# Side-chain chemistry of a minibinder against glycine cleavage system H protein

This site on glycine cleavage system H protein sets exposed valine and phenylalanine side chains among numerous aspartates and glutamates. A binder has to cover the nonpolar surface while accommodating carboxylates that are costly to remove from water.

Target sequence: MLKFTAEHEWLKFEGDIATVGITSHAAEQLGDLVFVELPEVGATFAKDGDAATVESVKAASDVYCPLDGEVVEINQAIVDDPSLVNSDPQGAGWFFKLKLSNAADAETLLDEAAYKELIA

Starting minibinder, 72 residues: SIPYAENLTGADEERARRFAIAFGRMLKAHGVPKERRKALMRRLIWAFARGEVRTEAAFARFLREIEREVSQ

In silico complex, binder last:
Amino acid sequence: MLKFTAEHEWLKFEGDIATVGITSHAAEQLGDLVFVELPEVGATFAKDGDAATVESVKAASDVYCPLDGEVVEINQAIVDDPSLVNSDPQGAGWFFKLKLSNAADAETLLDEAAYKELIA
Amino acid sequence: SIPYAENLTGADEERARRFAIAFGRMLKAHGVPKERRKALMRRLIWAFARGEVRTEAAFARFLREIEREVSQ
């Protein structure tokens, strides 16, 4: 199941685990990334907590945690090579995996059709 | 204004990436708090974009200055 936020994050759900990243739209708006900082495994966040940071030469952006949860995995590959976020944002460019505090929270997010309308 | 931030290409981009990664590691190694690391990283990226920190020598000077600031 794939969901989106108005802040251009995507979430792919497998039970109570969501893989989180930024959309191709967000990656295009930021430009080529030069730096990514990810949260620590084990860190807990409320929704909208400051989870990750991305930098390009023209912009900095925070990636806020999209739902309440605990970080259970991070993608070290994008820390070592931020350009993966630009080249494969919804695949190899994933950021972290979040164990949801409440799996029903996924229902508050945008489906793909709603997200496509938002960015049109 | 940032005269050539929008026009960075191949080699400059790769260098910016290498400098940013090395700098981020140094800040973490010194225990710099997250909010301060963000501000300092932005400082590096802006200096790079303005052409002030484009060479290994300029980056080494930048690192020494920041390392002194964060090692109080």

In the starting model, the binder engages the site mainly through its second and third helices. All structures are computed, as is each verdict on whether a mutation strengthens, weakens or preserves binding; nothing is measured. Each mutant is compared with the parent sequence, meaning the best design up to that point.

## 1. Lys34Thr

Predicted affinity for the Lys34Thr mutant falls sharply. In helix 3, Lys34 forms a salt bridge with target Asp50 and hydrogen-bonds to its backbone. Threonine is short and uncharged, so it probably cannot replace either interaction, although the mutant yields no reliable bound structure to confirm this.

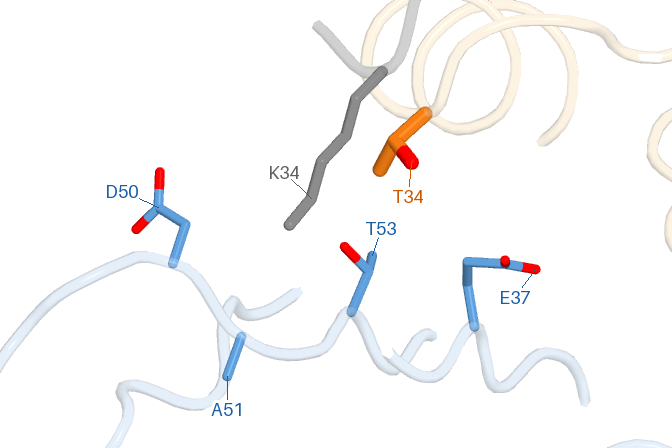
Lys34Thr near target Glu37, Asp50 and Thr53, with the old side chain in gray, the new one in orange and target residues in blue. Dashes in these pictures mark polar contacts in a single prediction; the text goes by what most predictions agree on, which may be fewer bonds.

## 2. Met41Ile

In this binder, Met41Ile has essentially no effect on predicted binding. Met41, in helix 3, rests against target Phe35 and Glu55, whereas isoleucine retains only Phe35. Nonpolar contact with the aromatic ring appears to be sufficient. The parent sequence keeps methionine.

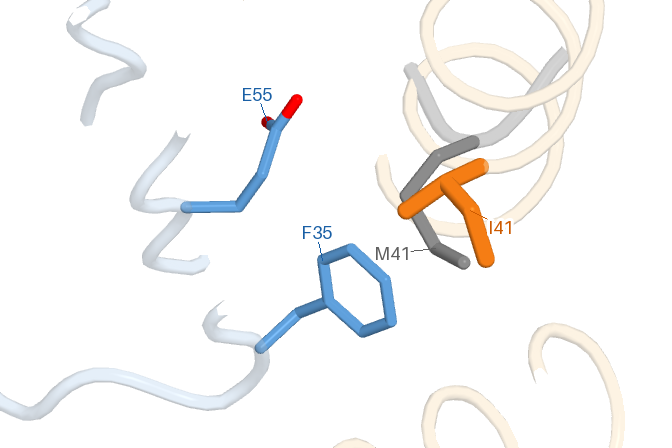
Met41Ile beside target Phe35 and Glu55.

## 3. Ala5Trp

Ala5Trp registers as a large loss for modelled binding. Ala5, in helix 1, only grazes target Val57, and the tryptophan mutant cannot be placed on the target with confidence. With so little contact to lose, crowding by the bulky indole is a plausible cause.

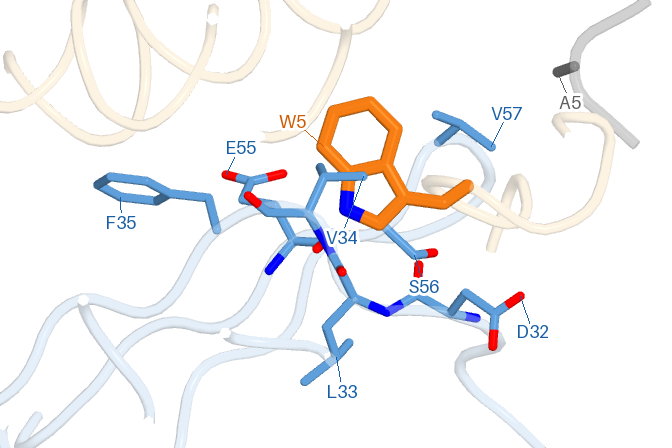
Ala5Trp laid onto the earlier design's pose, with target Val34, Phe35, Glu55 and Val57.

## 4. Ala5Gly

For Ala5Gly, computed binding moves in neither direction. A marginal contact with target Val57 gives way to an equally marginal one with target Lys58. The alanine methyl group seems to contribute little, which fits a steric explanation for the tryptophan result. Alanine is retained.

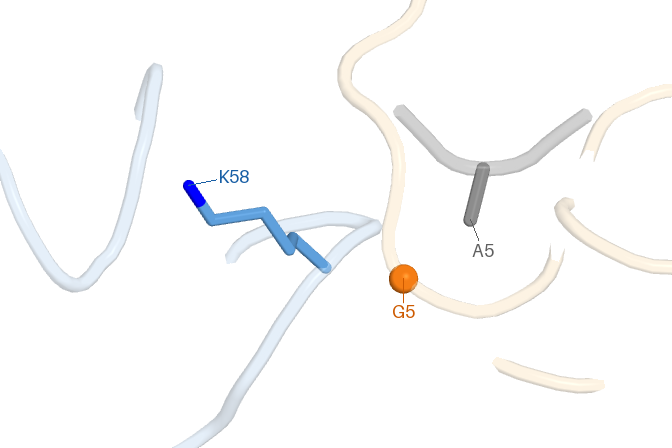
Ala5Gly near target Lys58, with the old binder laid onto the new pose.

## 5. Arg17Lys

The result of Arg17Lys is much poorer predicted binding. From helix 2, Arg17 hydrogen-bonds to the backbone of target Leu33 and lies against target Val34 and Pro82. Lysine preserves the charge but gives no dependable complex, suggesting that the position needs the reach and flat, hydrogen-bonding guanidinium group of arginine.

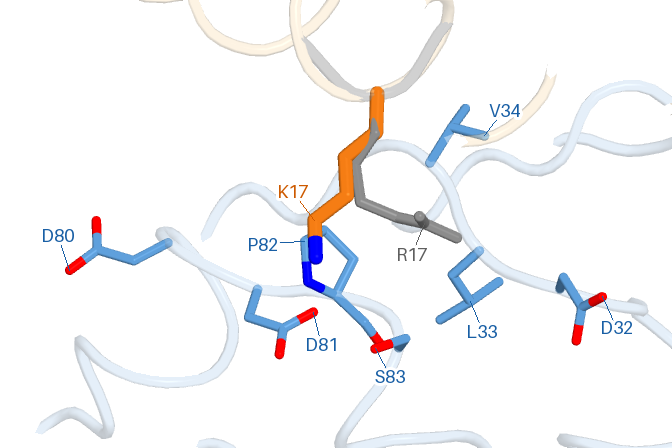
Arg17Lys laid onto the earlier design's pose, with target Leu33, Val34, Pro82 and Ser83.

## 6. Ile45Leu

Predicted affinity goes down for the Ile45Leu mutant. Ile45, in helix 3, sits against target Val34 and Val57; with leucine, the binding mode becomes uncertain. Because the two side chains are isomers, the loss probably reflects shape, with the branch point moved one carbon away from the backbone.

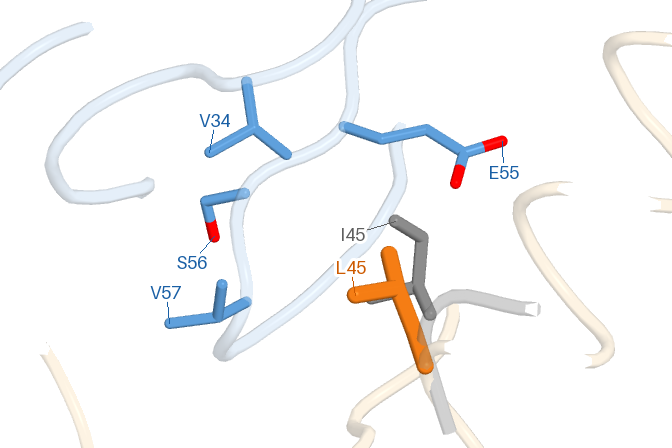
Ile45Leu among target Val34, Glu55, Ser56 and Val57.

## 7. Ile21Lys

Introducing Ile21Lys improves predicted binding. Ile21, in helix 2, makes only glancing contact with target Phe35, Val79 and Asp80, whereas lysine forms a salt bridge with that aspartate. Supplying the carboxylate with a cationic partner is the likely benefit. Lys21 is carried forward in the parent sequence.

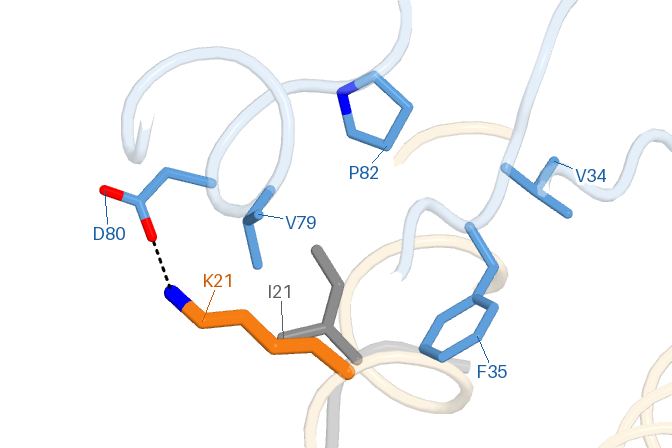
Ile21Lys with target Phe35, Val79 and Asp80.

## 8. Met41Asp

Met41Asp amounts to a severe loss for computed binding. Methionine covers target Phe35 and Glu55, and no convincing complex emerges once aspartate replaces it. Unlike the tolerated isoleucine, aspartate offers the ring little nonpolar surface and would bring negative charge near the glutamate. Both effects may contribute.

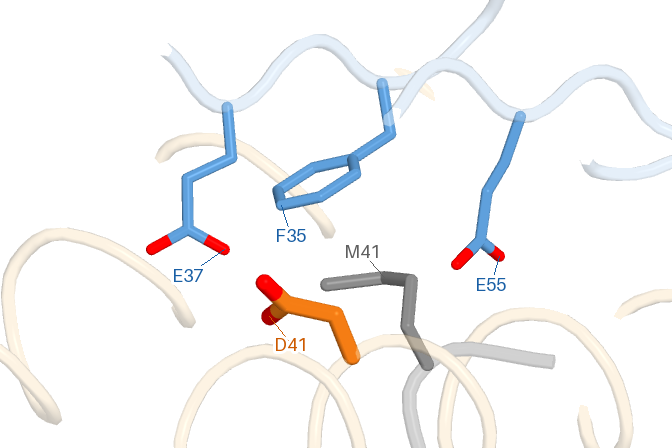
Met41Asp beside target Phe35, Glu37 and Glu55.

## 9. Glu13Ile

With Glu13Ile, predicted binding moves strongly upward. Glu13, in helix 2, holds its negative charge close to target Asp32. Isoleucine merely brushes target Asp32, Val34 and Val57, while binder Arg17 gains contact with target Ser83. Since the new side chain touches so lightly, relief of charge repulsion probably matters more than its packing. Ile13 joins Lys21 in the parent sequence.

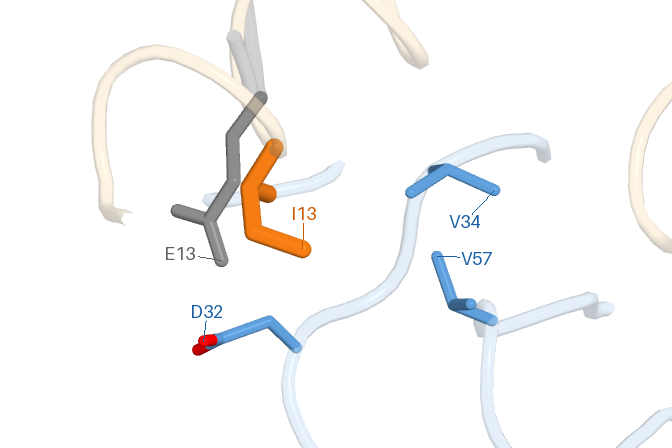
Glu13Ile with target Asp32, Val34 and Val57.

## 10. Ala16Tyr

The net effect of Ala16Tyr is poorer modelled binding. At this helix 2 position, tyrosine keeps alanine's contact with target Val34 and adds a hydrogen bond to target Glu55. However, binder Arg17 loses its packing against target Ser83, as does binder Ile45 against target Val34. The rigid ring may displace neighbouring contacts at a cost that the hydrogen bond cannot repay.

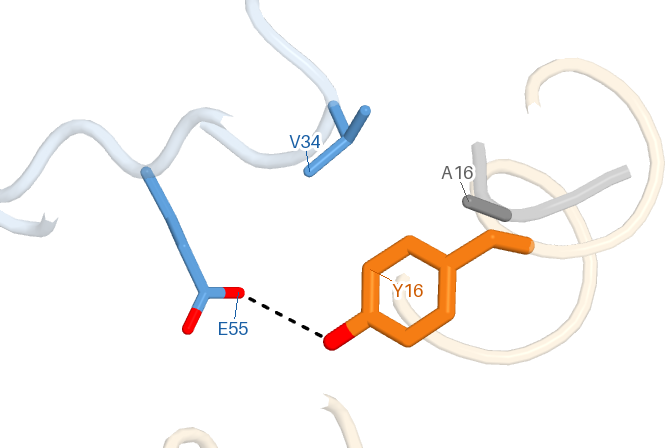
Ala16Tyr beside target Val34 and Glu55.

## 11. Ala20Gly

Predicted affinity for the Ala20Gly mutant declines. Ala20, in helix 2, presses its methyl group against target Phe35, which glycine scarcely reaches. The loss of this small nonpolar contact, perhaps together with glycine's weak helix propensity, could explain the decline.

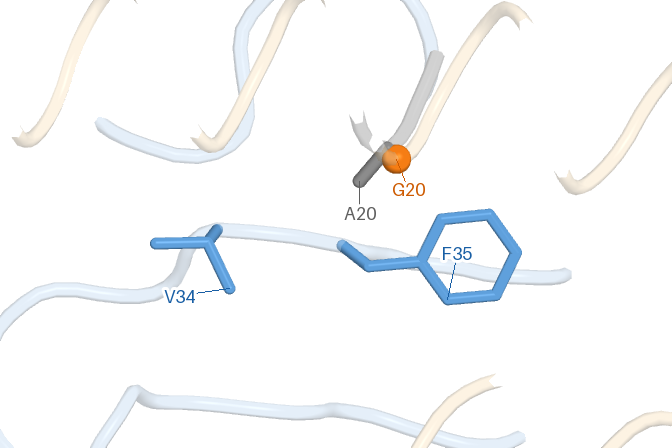
Ala20Gly next to target Val34 and Phe35.

## 12. Ile2Asn

When introduced into the parent sequence, Ile2Asn leaves expected binding about the same. Ile2, in the N-terminal loop, only skims target Val57 and Lys58, and asparagine makes no persistent contact. The position appears peripheral, and the mutation is not adopted.

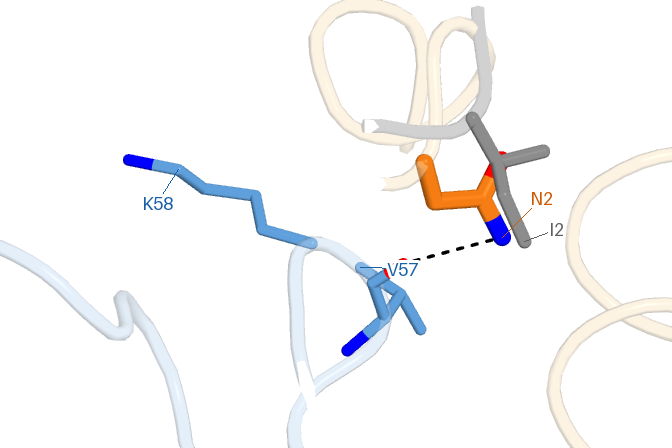
Ile2Asn with target Val57 and Lys58.

## 13. Ile45Val

Ile45Val is effectively neutral for predicted binding. In the current parent sequence, Ile45 contacts target Val34, Glu55 and Val57; valine gives up the glutamate but keeps both nonpolar partners. Valine shares isoleucine's β-branching, which may explain why it is tolerated where leucine, tested in an earlier background, is not. Isoleucine stays.

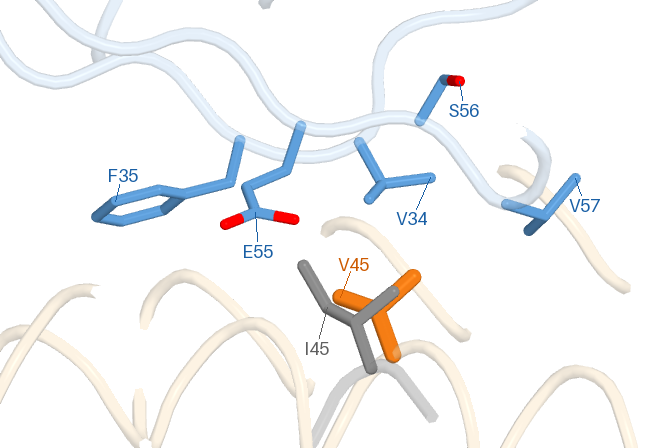
Ile45Val among target Val34, Glu55 and Val57.

## 14. Ala20Arg

For Ala20Arg, the direction of computed binding is steeply downward. Alanine fits against target Phe35, while the arginine mutant has no well-defined placement. A long, charged side chain probably cannot be accommodated there. Together with the glycine result, this suggests a space suited to about a methyl group.

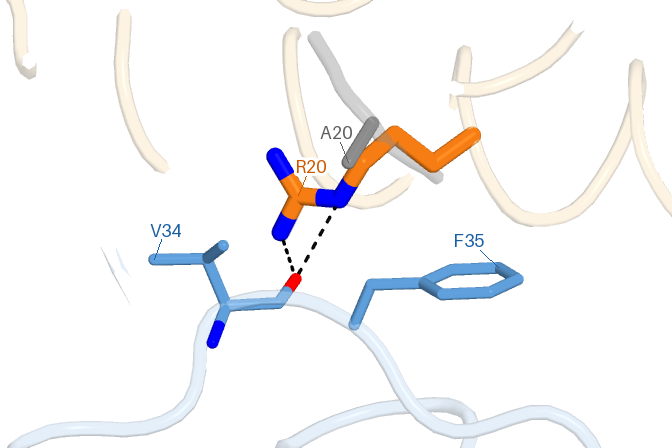
Ala20Arg next to target Val34 and Phe35.

## 15. Ala49Pro

Ala49Pro results in weaker predicted binding. Both residues make only faint contact with target Val57, so the contacts do not explain the difference. Proline lacks a backbone amide hydrogen and may distort helix 3, in which this position lies.

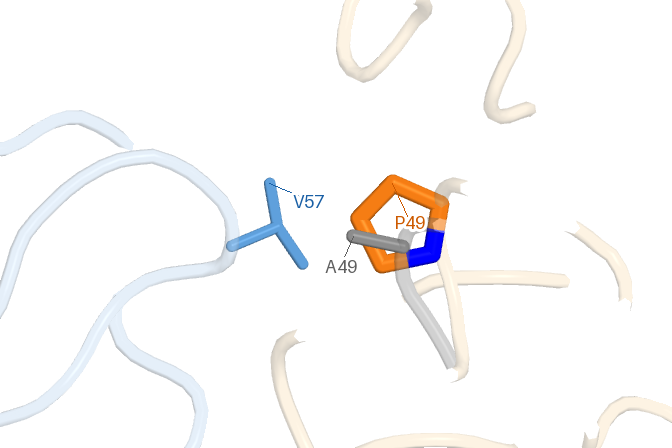
Ala49Pro near target Val57.

## 16. Ala16Leu

Predicted affinity for the Ala16Leu mutant rises. Leucine has the same partner as alanine, target Val34, but presumably buries more of its surface. Unlike tyrosine, it costs no contacts elsewhere, so a flexible aliphatic group seems to fit this space better than an aromatic ring. Leu16 enters the parent sequence.

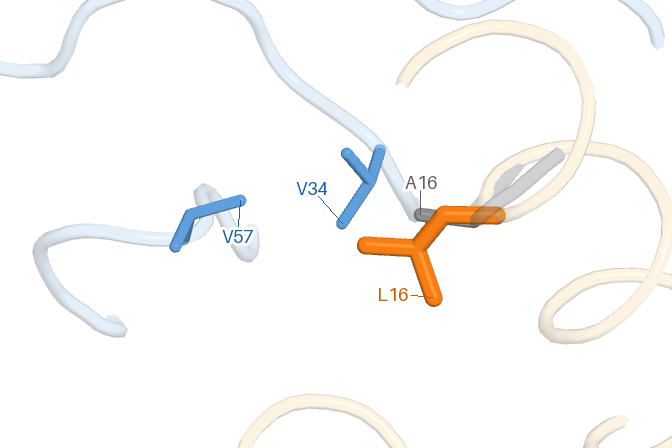
Ala16Leu beside target Val34 and Val57.

## 17. Lys21Leu

In this background, Lys21Leu has no appreciable effect on modelled binding. Lysine's packing and salt bridge with target Asp80 disappear, and leucine settles against target Val79. Meanwhile, binder Arg25 forms its own salt bridge with target Asp80. This replacement, along with the new nonpolar contact, plausibly offsets the loss. The parent sequence keeps lysine.

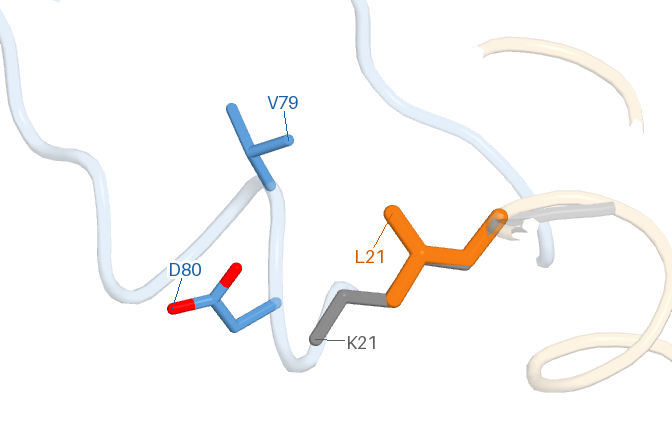
Lys21Leu with target Val79 and Asp80.

## Best design and preferences of the site

The best design overall is Glu13Ile + Ala16Leu + Ile21Lys, which has a confidently modelled interface and far better predicted binding than the starting minibinder.

Final sequence: SIPYAENLTGADIERLRRFAKAFGRMLKAHGVPKERRKALMRRLIWAFARGEVRTEAAFARFLREIEREVSQ

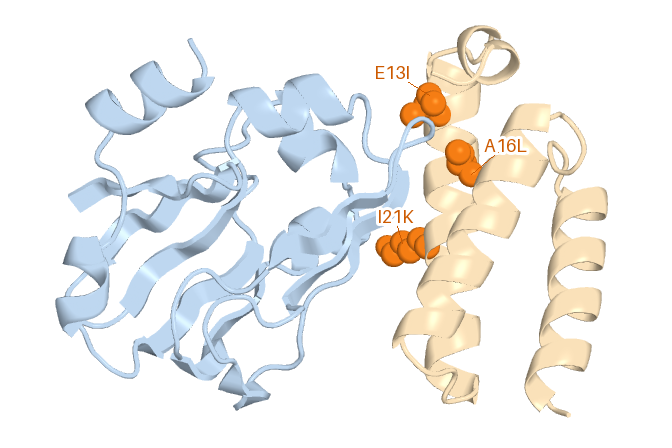
The whole final complex, with the target in pale blue, the binder in pale orange and the side chains changed by Glu13Ile + Ala16Leu + Ile21Lys as orange spheres.

Over target Val34, Phe35 and Val57, the predictions favor nonpolar side chains of particular sizes and shapes. On the binder, these are leucine at position 16, alanine at 20, methionine or isoleucine at 41, and β-branched isoleucine or valine at 45.

Around that patch, they favor positive charge. Binder Arg17 engages the backbone of target Leu33, and lysine is no substitute for it. Binder Lys34 pairs with target Asp50, while target Asp80 can take either binder Lys21 or, when position 21 is leucine, binder Arg25. The final model also has salt bridges from binder Lys28, Arg37, Lys38 and Arg42 to the acidic surface, although no mutant tests their contributions.

The predictions disfavor acidic residues at binder positions 13 and 41, both near target carboxylates. They also argue against tryptophan at 5, tyrosine at 16, glycine or arginine at 20, threonine at 34, leucine at 45 and proline at 49. Overall, they favor intact helices that fit aliphatic side chains closely to the nonpolar patch and present basic residues to its acidic rim.